# Single changes in a nanobody against a DUF3055 family protein

The target was a DUF3055 family protein from Bacillales.

Target sequence: MEKYIVLTNKDTFQTVLENEGLEPVETYHFYFFDKLKSKYTIAKVLDDSIKIQLFEEYEGKEYVNHIGVKFFETFGTIEAAREELNEIVKASGNSEDSQHSKLVKSEDVAV

Starting nanobody (VHH) sequence, numbered sequentially: AVQLQASGGGFVQPGGSLRLSCAASGFTGLILDDNWFRQAPGKEREFVSEISSSGSTTYYADSVKGRFTISRDNSKNTVYLQMNSLRAEDTATYYCAKEYLDILSQAPKIYWGQGTQVTVSS

Folding the sequences together gives this model.
Amino acid sequence: MEKYIVLTNKDTFQTVLENEGLEPVETYHFYFFDKLKSKYTIAKVLDDSIKIQLFEEYEGKEYVNHIGVKFFETFGTIEAAREELNEIVKASGNSEDSQHSKLVKSEDVAV
Amino acid sequence: AVQLQASGGGFVQPGGSLRLSCAASGFTGLILDDNWFRQAPGKEREFVSEISSSGSTTYYADSVKGRFTISRDNSKNTVYLQMNSLRAEDTATYYCAKEYLDILSQAPKIYWGQGTQVTVSS
């Protein structure tokens, strides 16, 4: 059974995508009011025993976490992962927000 | 439950000042970016200001640059918008929005507060 995960990268929060247990498949750029806010990468989970490295900047300090992939929300199909990304543009609550939210698929995975 | 409560709106004369507050509760993960938007009757909602989660980067719409200042007090989970030199064209409903990330879901979500009315008129 295949597993997919959505991983987020933005200015103050970076998920390390280089991982032997992950295969990045698709990357999307999220714009909100025409400003690039984040990049989302759908990755196939190749090894459930891996940990994902995360960097967070908060109050001028960098924090590092290593979290087992088993604790993350995963999807059984790439279509389910894509649907989760589309819900991000809808989760802000009204049609005004969807007019100002855009996902654009990147031609380059993990970029 | 996640809640954002915007407050501090009111009636003010041109050249006056107001300070808006947006208090957050119910967030259990990272809070990534805080934003202010505004919407005048019959117009689209427009960007006003943003402060990054680190507090090191701020952005302003050209129409408010030099007059408005965004700030955050993490000890109170509250974002502020100091509005100085107010003009009639600043009249609008002001909304705060918070981009929130739960580490395990990894998908940030945008939450909106209820608006607070700012009216600038002589």

All structures and outcomes here were computed, and none was measured experimentally.

## S52L

Changing Ser52 to leucine in the binder's CDR2 loop was predicted to stabilize the complex. The starting design could not be placed reliably on the target, whereas this variant docked with Leu52 against the target's loop residues Asp11 and Thr12. The larger nonpolar side chain may have helped seat CDR2. The variant became the template, the best design so far and the basis for further changes.

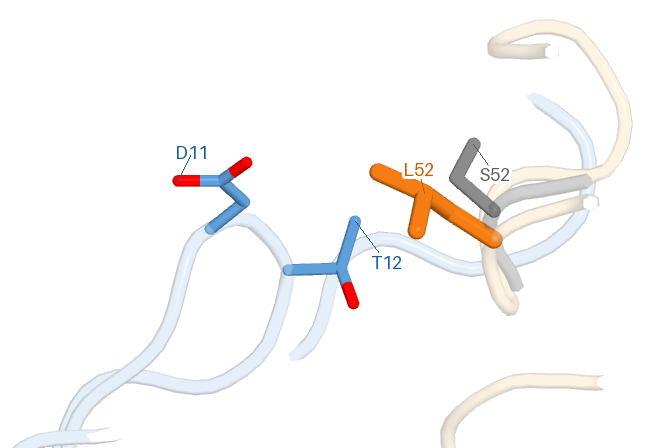
S52L beside target Asp11 and Thr12, with the old side chain gray, the new one orange and target residues blue. Each close-up shows one of several predicted models, with close polar atoms joined by dashes; some don't hold up in repeat predictions, and the text doesn't count them.

## S54R

S54R, also in CDR2, gave a predicted loss and was dropped. Ser54 had rested against target Glu57 and made backbone-to-backbone hydrogen bonds with target Glu59 and Gly60. With arginine, no dependable binding arrangement emerged. Although a positive charge might seem suited to these glutamates, its bulk may have disrupted the close backbone pairing.

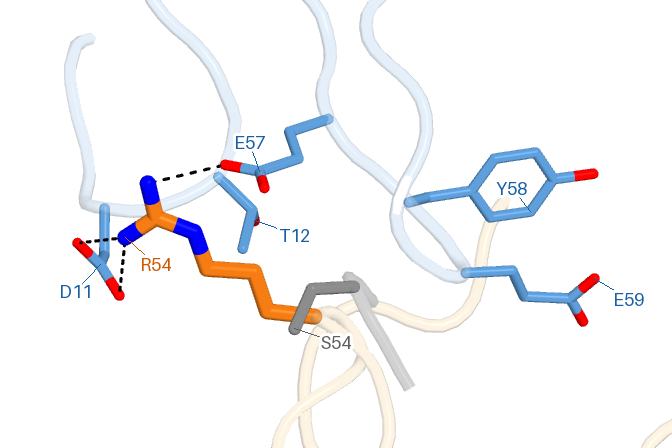
S54R with target Asp11, Thr12 and Glu57 to Glu59.

## S54Y

Tyrosine at the same position was computed to be unfavorable. The binder's placement again became uncertain. That two chemically different large residues both fared poorly suggested a need for a small one beside target Glu59 and Gly60, and Ser54 stayed.

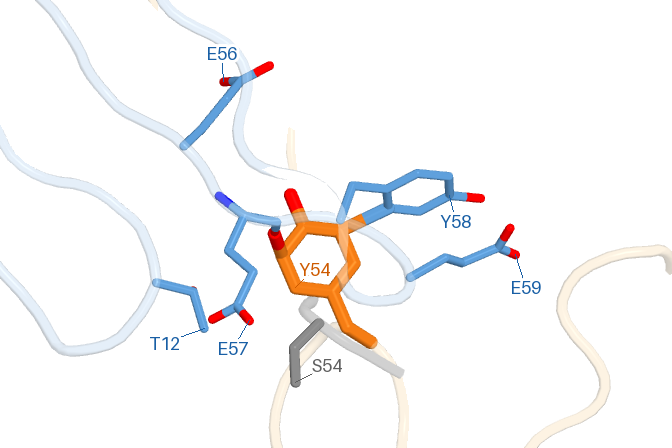
S54Y with target Thr12 and Glu56 to Glu59.

## E99N

In CDR3, E99N was expected to reduce affinity and was discarded. Glu99 had formed a salt bridge with target Lys10 and a hydrogen bond with target Ser38. The shorter, neutral asparagine left the binder without a convincing docked position, perhaps because this lysine-bearing strand surface called for both charge and reach.

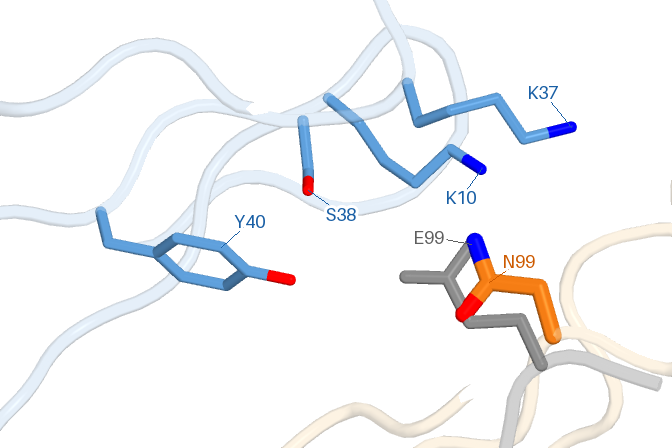
E99N with target Lys10, Lys37, Ser38 and Tyr40.

## N35Y

The CDR1 change N35Y left predicted affinity about the same. Asn35 had only grazed target Lys37, while tyrosine hydrogen-bonded to it and lay against both it and target Phe32. These added contacts brought no evident benefit, so the template kept asparagine.

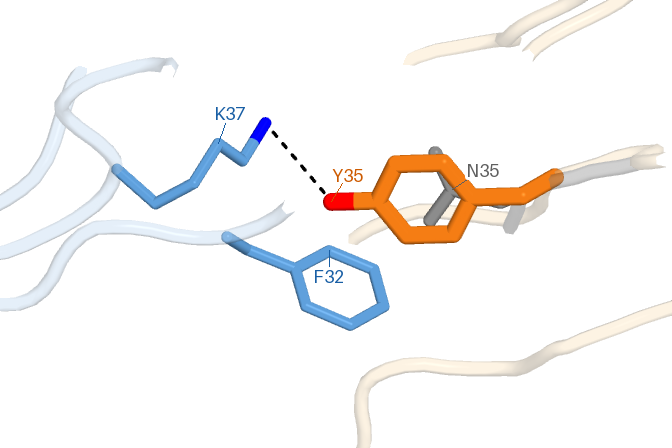
N35Y with target Phe32 and Lys37.

## L32V

Shortening CDR1's Leu32 to valine was computed to be neutral, and the change was not kept. Leucine had leaned on target Lys10, whereas valine found no consistent partner. The binder's Glu99 also lost its salt bridge to that lysine, a hint that this bridge alone did not explain the E99N result.

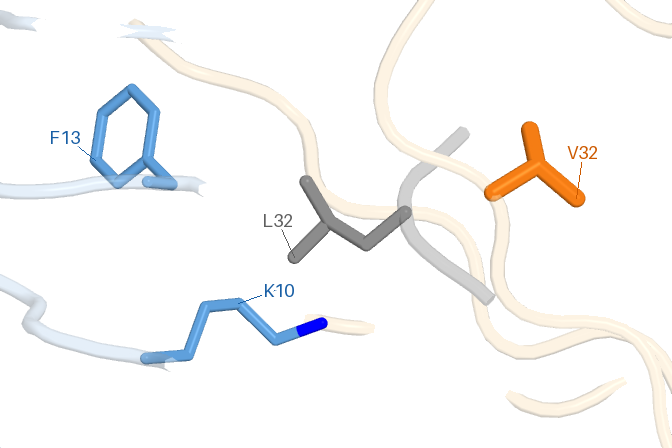
L32V with target Lys10 and Phe13.

## D33L

With D33L in CDR1, the modelled interface deteriorated sharply. Asp33 had formed salt bridges with both Lys10 and Lys37 of the target, and the leucine variant could not be docked with confidence. A nonpolar group between two lysines probably left their charges poorly compensated. Asp33 was retained.

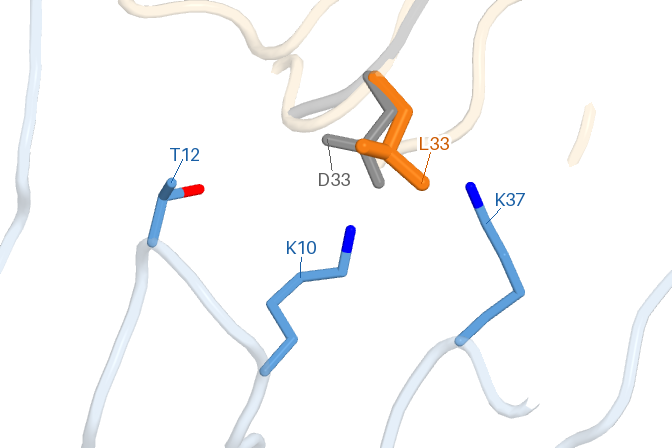
D33L, overlaid on the template's pose, with target Lys10, Thr12 and Lys37.

## L30A

Trimming CDR1's Leu30 to alanine produced no clear predicted gain or loss. Leucine had contacted target Phe13 and Glu56, while alanine merely brushed the glutamate. A backbone hydrogen bond from binder Gln106 to target Thr8 also disappeared. Leu30's packing thus seemed dispensable at this stage, though the template stayed as it was.

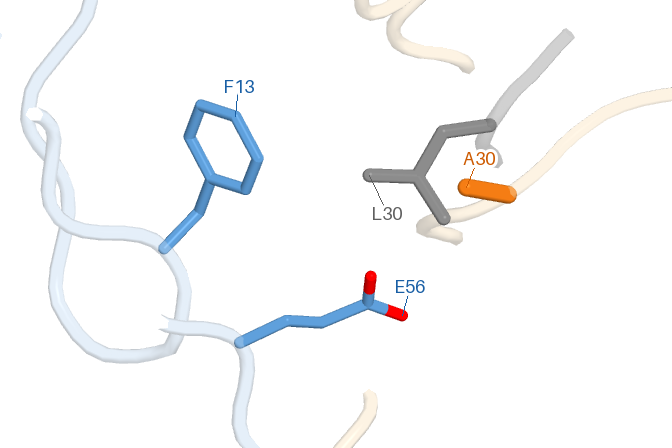
L30A with target Phe13 and Glu56.

## P108E

P108E in CDR3 was expected to enhance affinity and entered the template. Proline had simply rested on target Tyr40. Glutamate formed a salt bridge with target Lys10, hydrogen bonds with target Ser38 and Tyr40, and a backbone hydrogen bond to target Ser92. A carboxylate plausibly suited this cluster of an amine and hydroxyl groups, all able to donate hydrogen bonds.

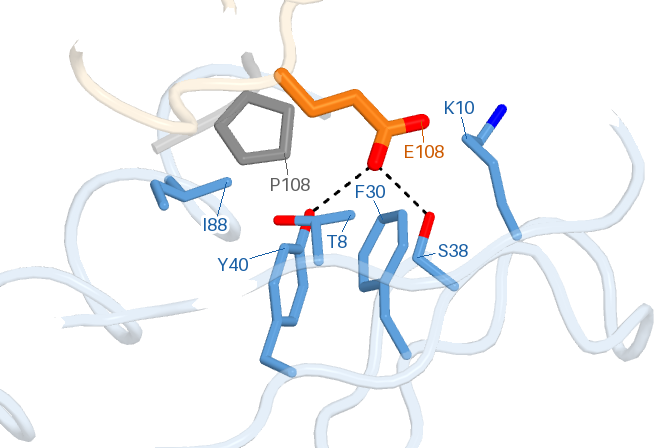
P108E with target residues including Lys10, Ser38 and Tyr40.

## I110Q

Further along CDR3, I110Q was predicted to destabilize the complex. Ile110 had touched target Phe32 and Ser92, but glutamine kept only the serine. Losing nonpolar contact with the aromatic ring probably outweighed a new contact between binder Ser53 and target Tyr58. Isoleucine stayed.

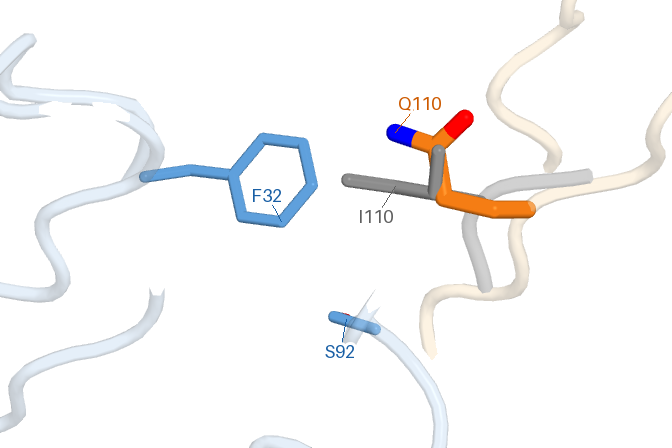
I110Q with target Phe32 and Ser92.

## S105R

The modelled interface neither improved nor deteriorated appreciably with S105R in CDR3. Serine had scarcely reached target Glu73, whereas arginine formed salt bridges with target Glu73 and Glu84. Meanwhile, binder Gln106 traded a hydrogen bond with target Thr8 for one with Thr15. Such rearrangements, or the cost of stripping water from charged groups, may have cancelled the benefit. The change was set aside.

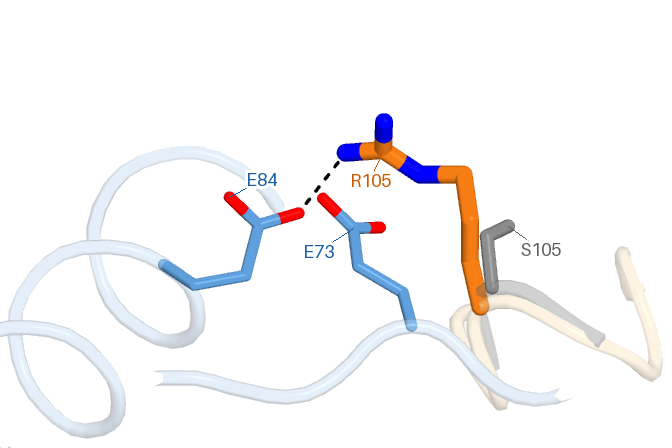
S105R with target Glu73 and Glu84.

## A107L

Enlarging CDR3's Ala107 to leucine brought a large predicted gain and was carried forward. Alanine had only just reached Ile88 on a target helix, while leucine nestled among target Tyr40, Glu84 and Ile88, apparently filling unused space.

Contacts also shifted elsewhere. Binder Leu30 gained target Tyr63, and binder Ile31 gained target Phe13 and Glu56, while the losses included binder Glu99's bridge to target Lys10. The benefit may therefore not have been purely local.

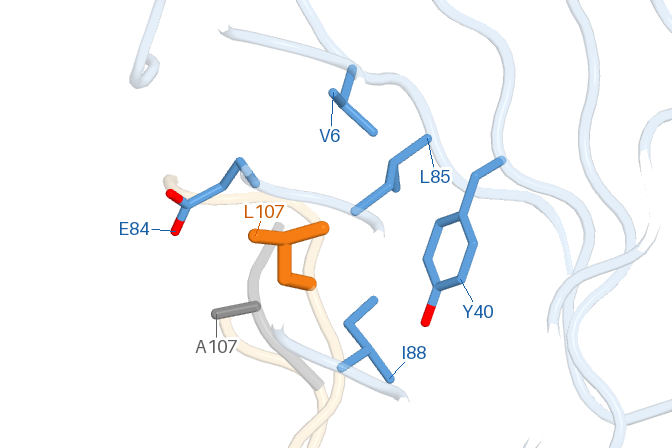
A107L with target Val6, Tyr40, Glu84, Leu85 and Ile88.

## S53W

Back in CDR2, S53W was computed to be unfavorable and was dropped. Ser53 had hydrogen-bonded to target Thr12 and the backbone of target Glu57, and had paired backbones with target Glu59. Tryptophan instead lay against target Glu56 and Tyr58, hydrogen-bonding to the former. As at position 54, a small residue seemed to permit a close polar fit that extra surface could not replace.

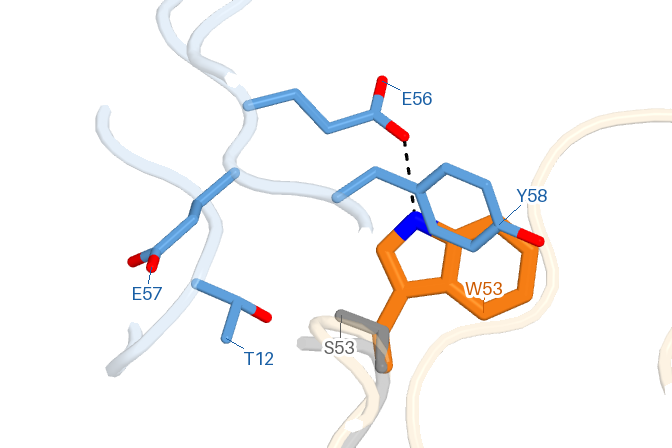
S53W with target Thr12, Glu56, Glu57 and Tyr58.

## L107I

The modelled interface improved when CDR3's Leu107 became isoleucine, and this variant became the template. The side chain kept target Glu84 but exchanged target Tyr40 and Ile88 for Val6 and Leu85. Binder Glu108 also gained a backbone hydrogen bond to target Tyr40. Since the two isomers are equal in size, branching nearer the backbone presumably fitted better between the target's strand and helix.

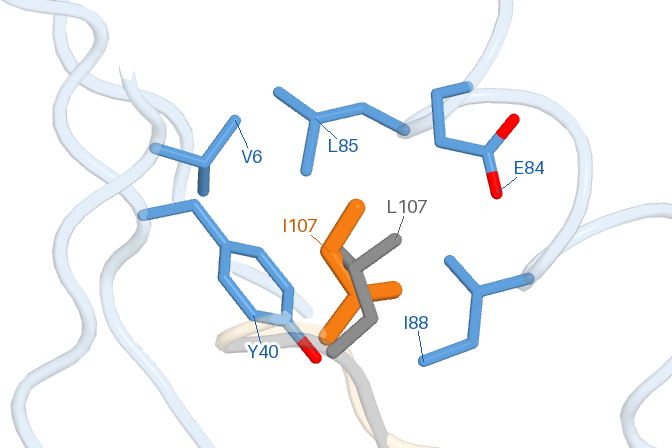
L107I with target Val6, Tyr40, Glu84, Leu85 and Ile88.

## D33Q

D33Q in CDR1 was expected to reduce affinity and was not adopted. In this template Asp33 formed a salt bridge with target Lys10, whereas glutamine made only glancing contact with target Lys10 and Lys37. Binder Glu99 regained its bridge to Lys10, but binder Arg72 lost one to target Glu59. Together with D33L, this suggested that position 33 needed negative charge, with polarity alone insufficient.

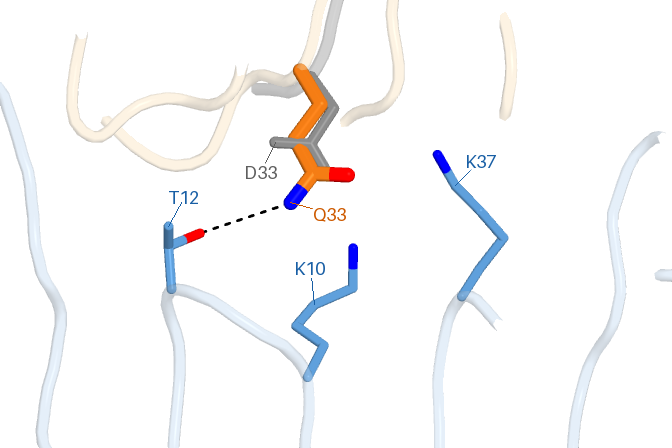
D33Q with target Lys10, Thr12 and Lys37.

## I31D

A predicted loss followed I31D in CDR1, so Ile31 stayed. Isoleucine had lain against target Phe13 and Glu56, while aspartate turned to target Tyr58 and hydrogen-bonded to it. Binder Leu30 shifted onto the vacated residues, giving up Tyr58. An acid was probably a poor match for an aromatic ring and another acid.

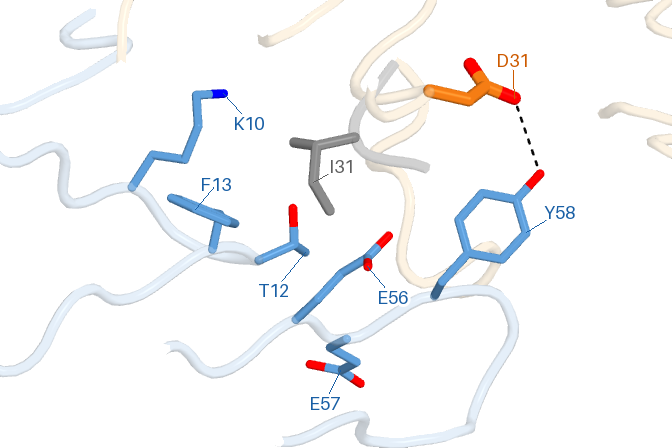
I31D with target residues including Phe13, Glu56 and Tyr58.

## Q106M

Replacing CDR3's Gln106 with methionine was predicted to destabilize the complex greatly. Glutamine had sat among target Val6, Leu7, Phe13 and Phe72, its side chain hydrogen-bonded to the backbone of target Thr8. Methionine preserved that packing and the bond made by the binder's backbone, and even reached target Thr15, but lost the side-chain bond. Leaving a sheltered backbone group unpaired was the likely cost, although other contacts, including binder Leu104's with target Phe71, also vanished. Gln106 was kept.

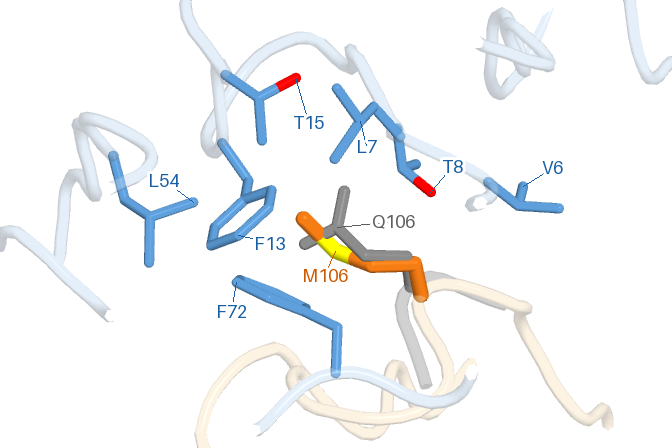
Q106M with target residues including Val6, Leu7, Thr8, Phe13 and Phe72.

## E108F

E108F in CDR3 was computed to be strongly unfavorable and was discarded. Phenylalanine pressed against target Lys10, Phe30 and Tyr40, but could not reproduce glutamate's salt bridge to the lysine or its hydrogen bonds to target Ser38 and Tyr40. Binder Leu30 and Ile31 lost packing too. With glutamate outperforming both proline and phenylalanine, this site appeared to prefer a charged hydrogen-bond acceptor.

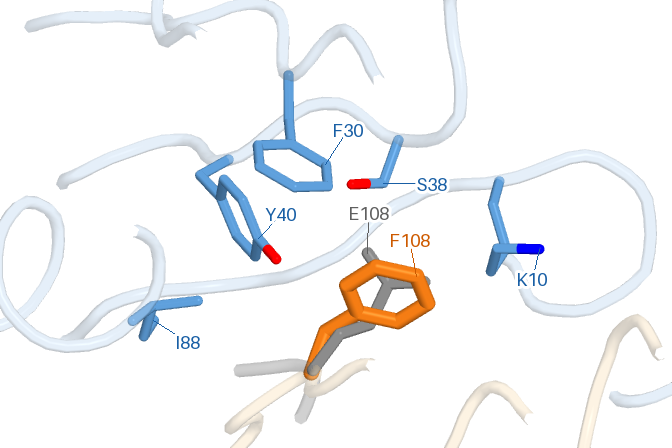
E108F with target Lys10, Phe30, Ser38, Tyr40 and Ile88.

## S52L, L107I and P108E in the resulting design

The best design carried Leu52, Ile107 (reached from alanine through leucine) and Glu108. Its interface was modelled with confidence and represented a large predicted gain over the start.

Final sequence: AVQLQASGGGFVQPGGSLRLSCAASGFTGLILDDNWFRQAPGKEREFVSEILSSGSTTYYADSVKGRFTISRDNSKNTVYLQMNSLRAEDTATYYCAKEYLDILSQIEKIYWGQGTQVTVSS

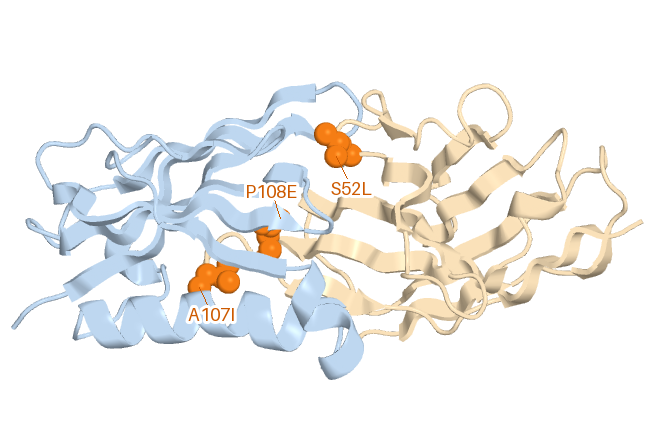
The whole final complex, with the target pale blue, the binder pale orange and side chains differing from the start as orange spheres.

## What the predictions favored

In CDR3, the predictions favored glutamine at 106 to hydrogen-bond with the backbone of target Thr8, and a branched nonpolar residue at 107, preferably isoleucine, against target Val6 and Leu85. Nonpolar Ile110 suited target Phe32, which the untested framework residues Phe37 and Trp112 also contacted.

Around target Lys10 and Lys37, acids were preferred at binder positions 33, 99 and 108. CDR1 did better with nonpolar Ile31 beside target Phe13. CDR2 did best with leucine at 52 and small serines at 53 and 54, pairing backbones with the target's Glu59–Gly60 loop.

The predictions argued against neutralizing those acids, placing bulky residues at 53 or 54, making 31 or 110 polar, or removing the amide at 106. Added contacts at 35 and 105 brought no computed benefit, so contacts alone were a poor guide to predicted affinity.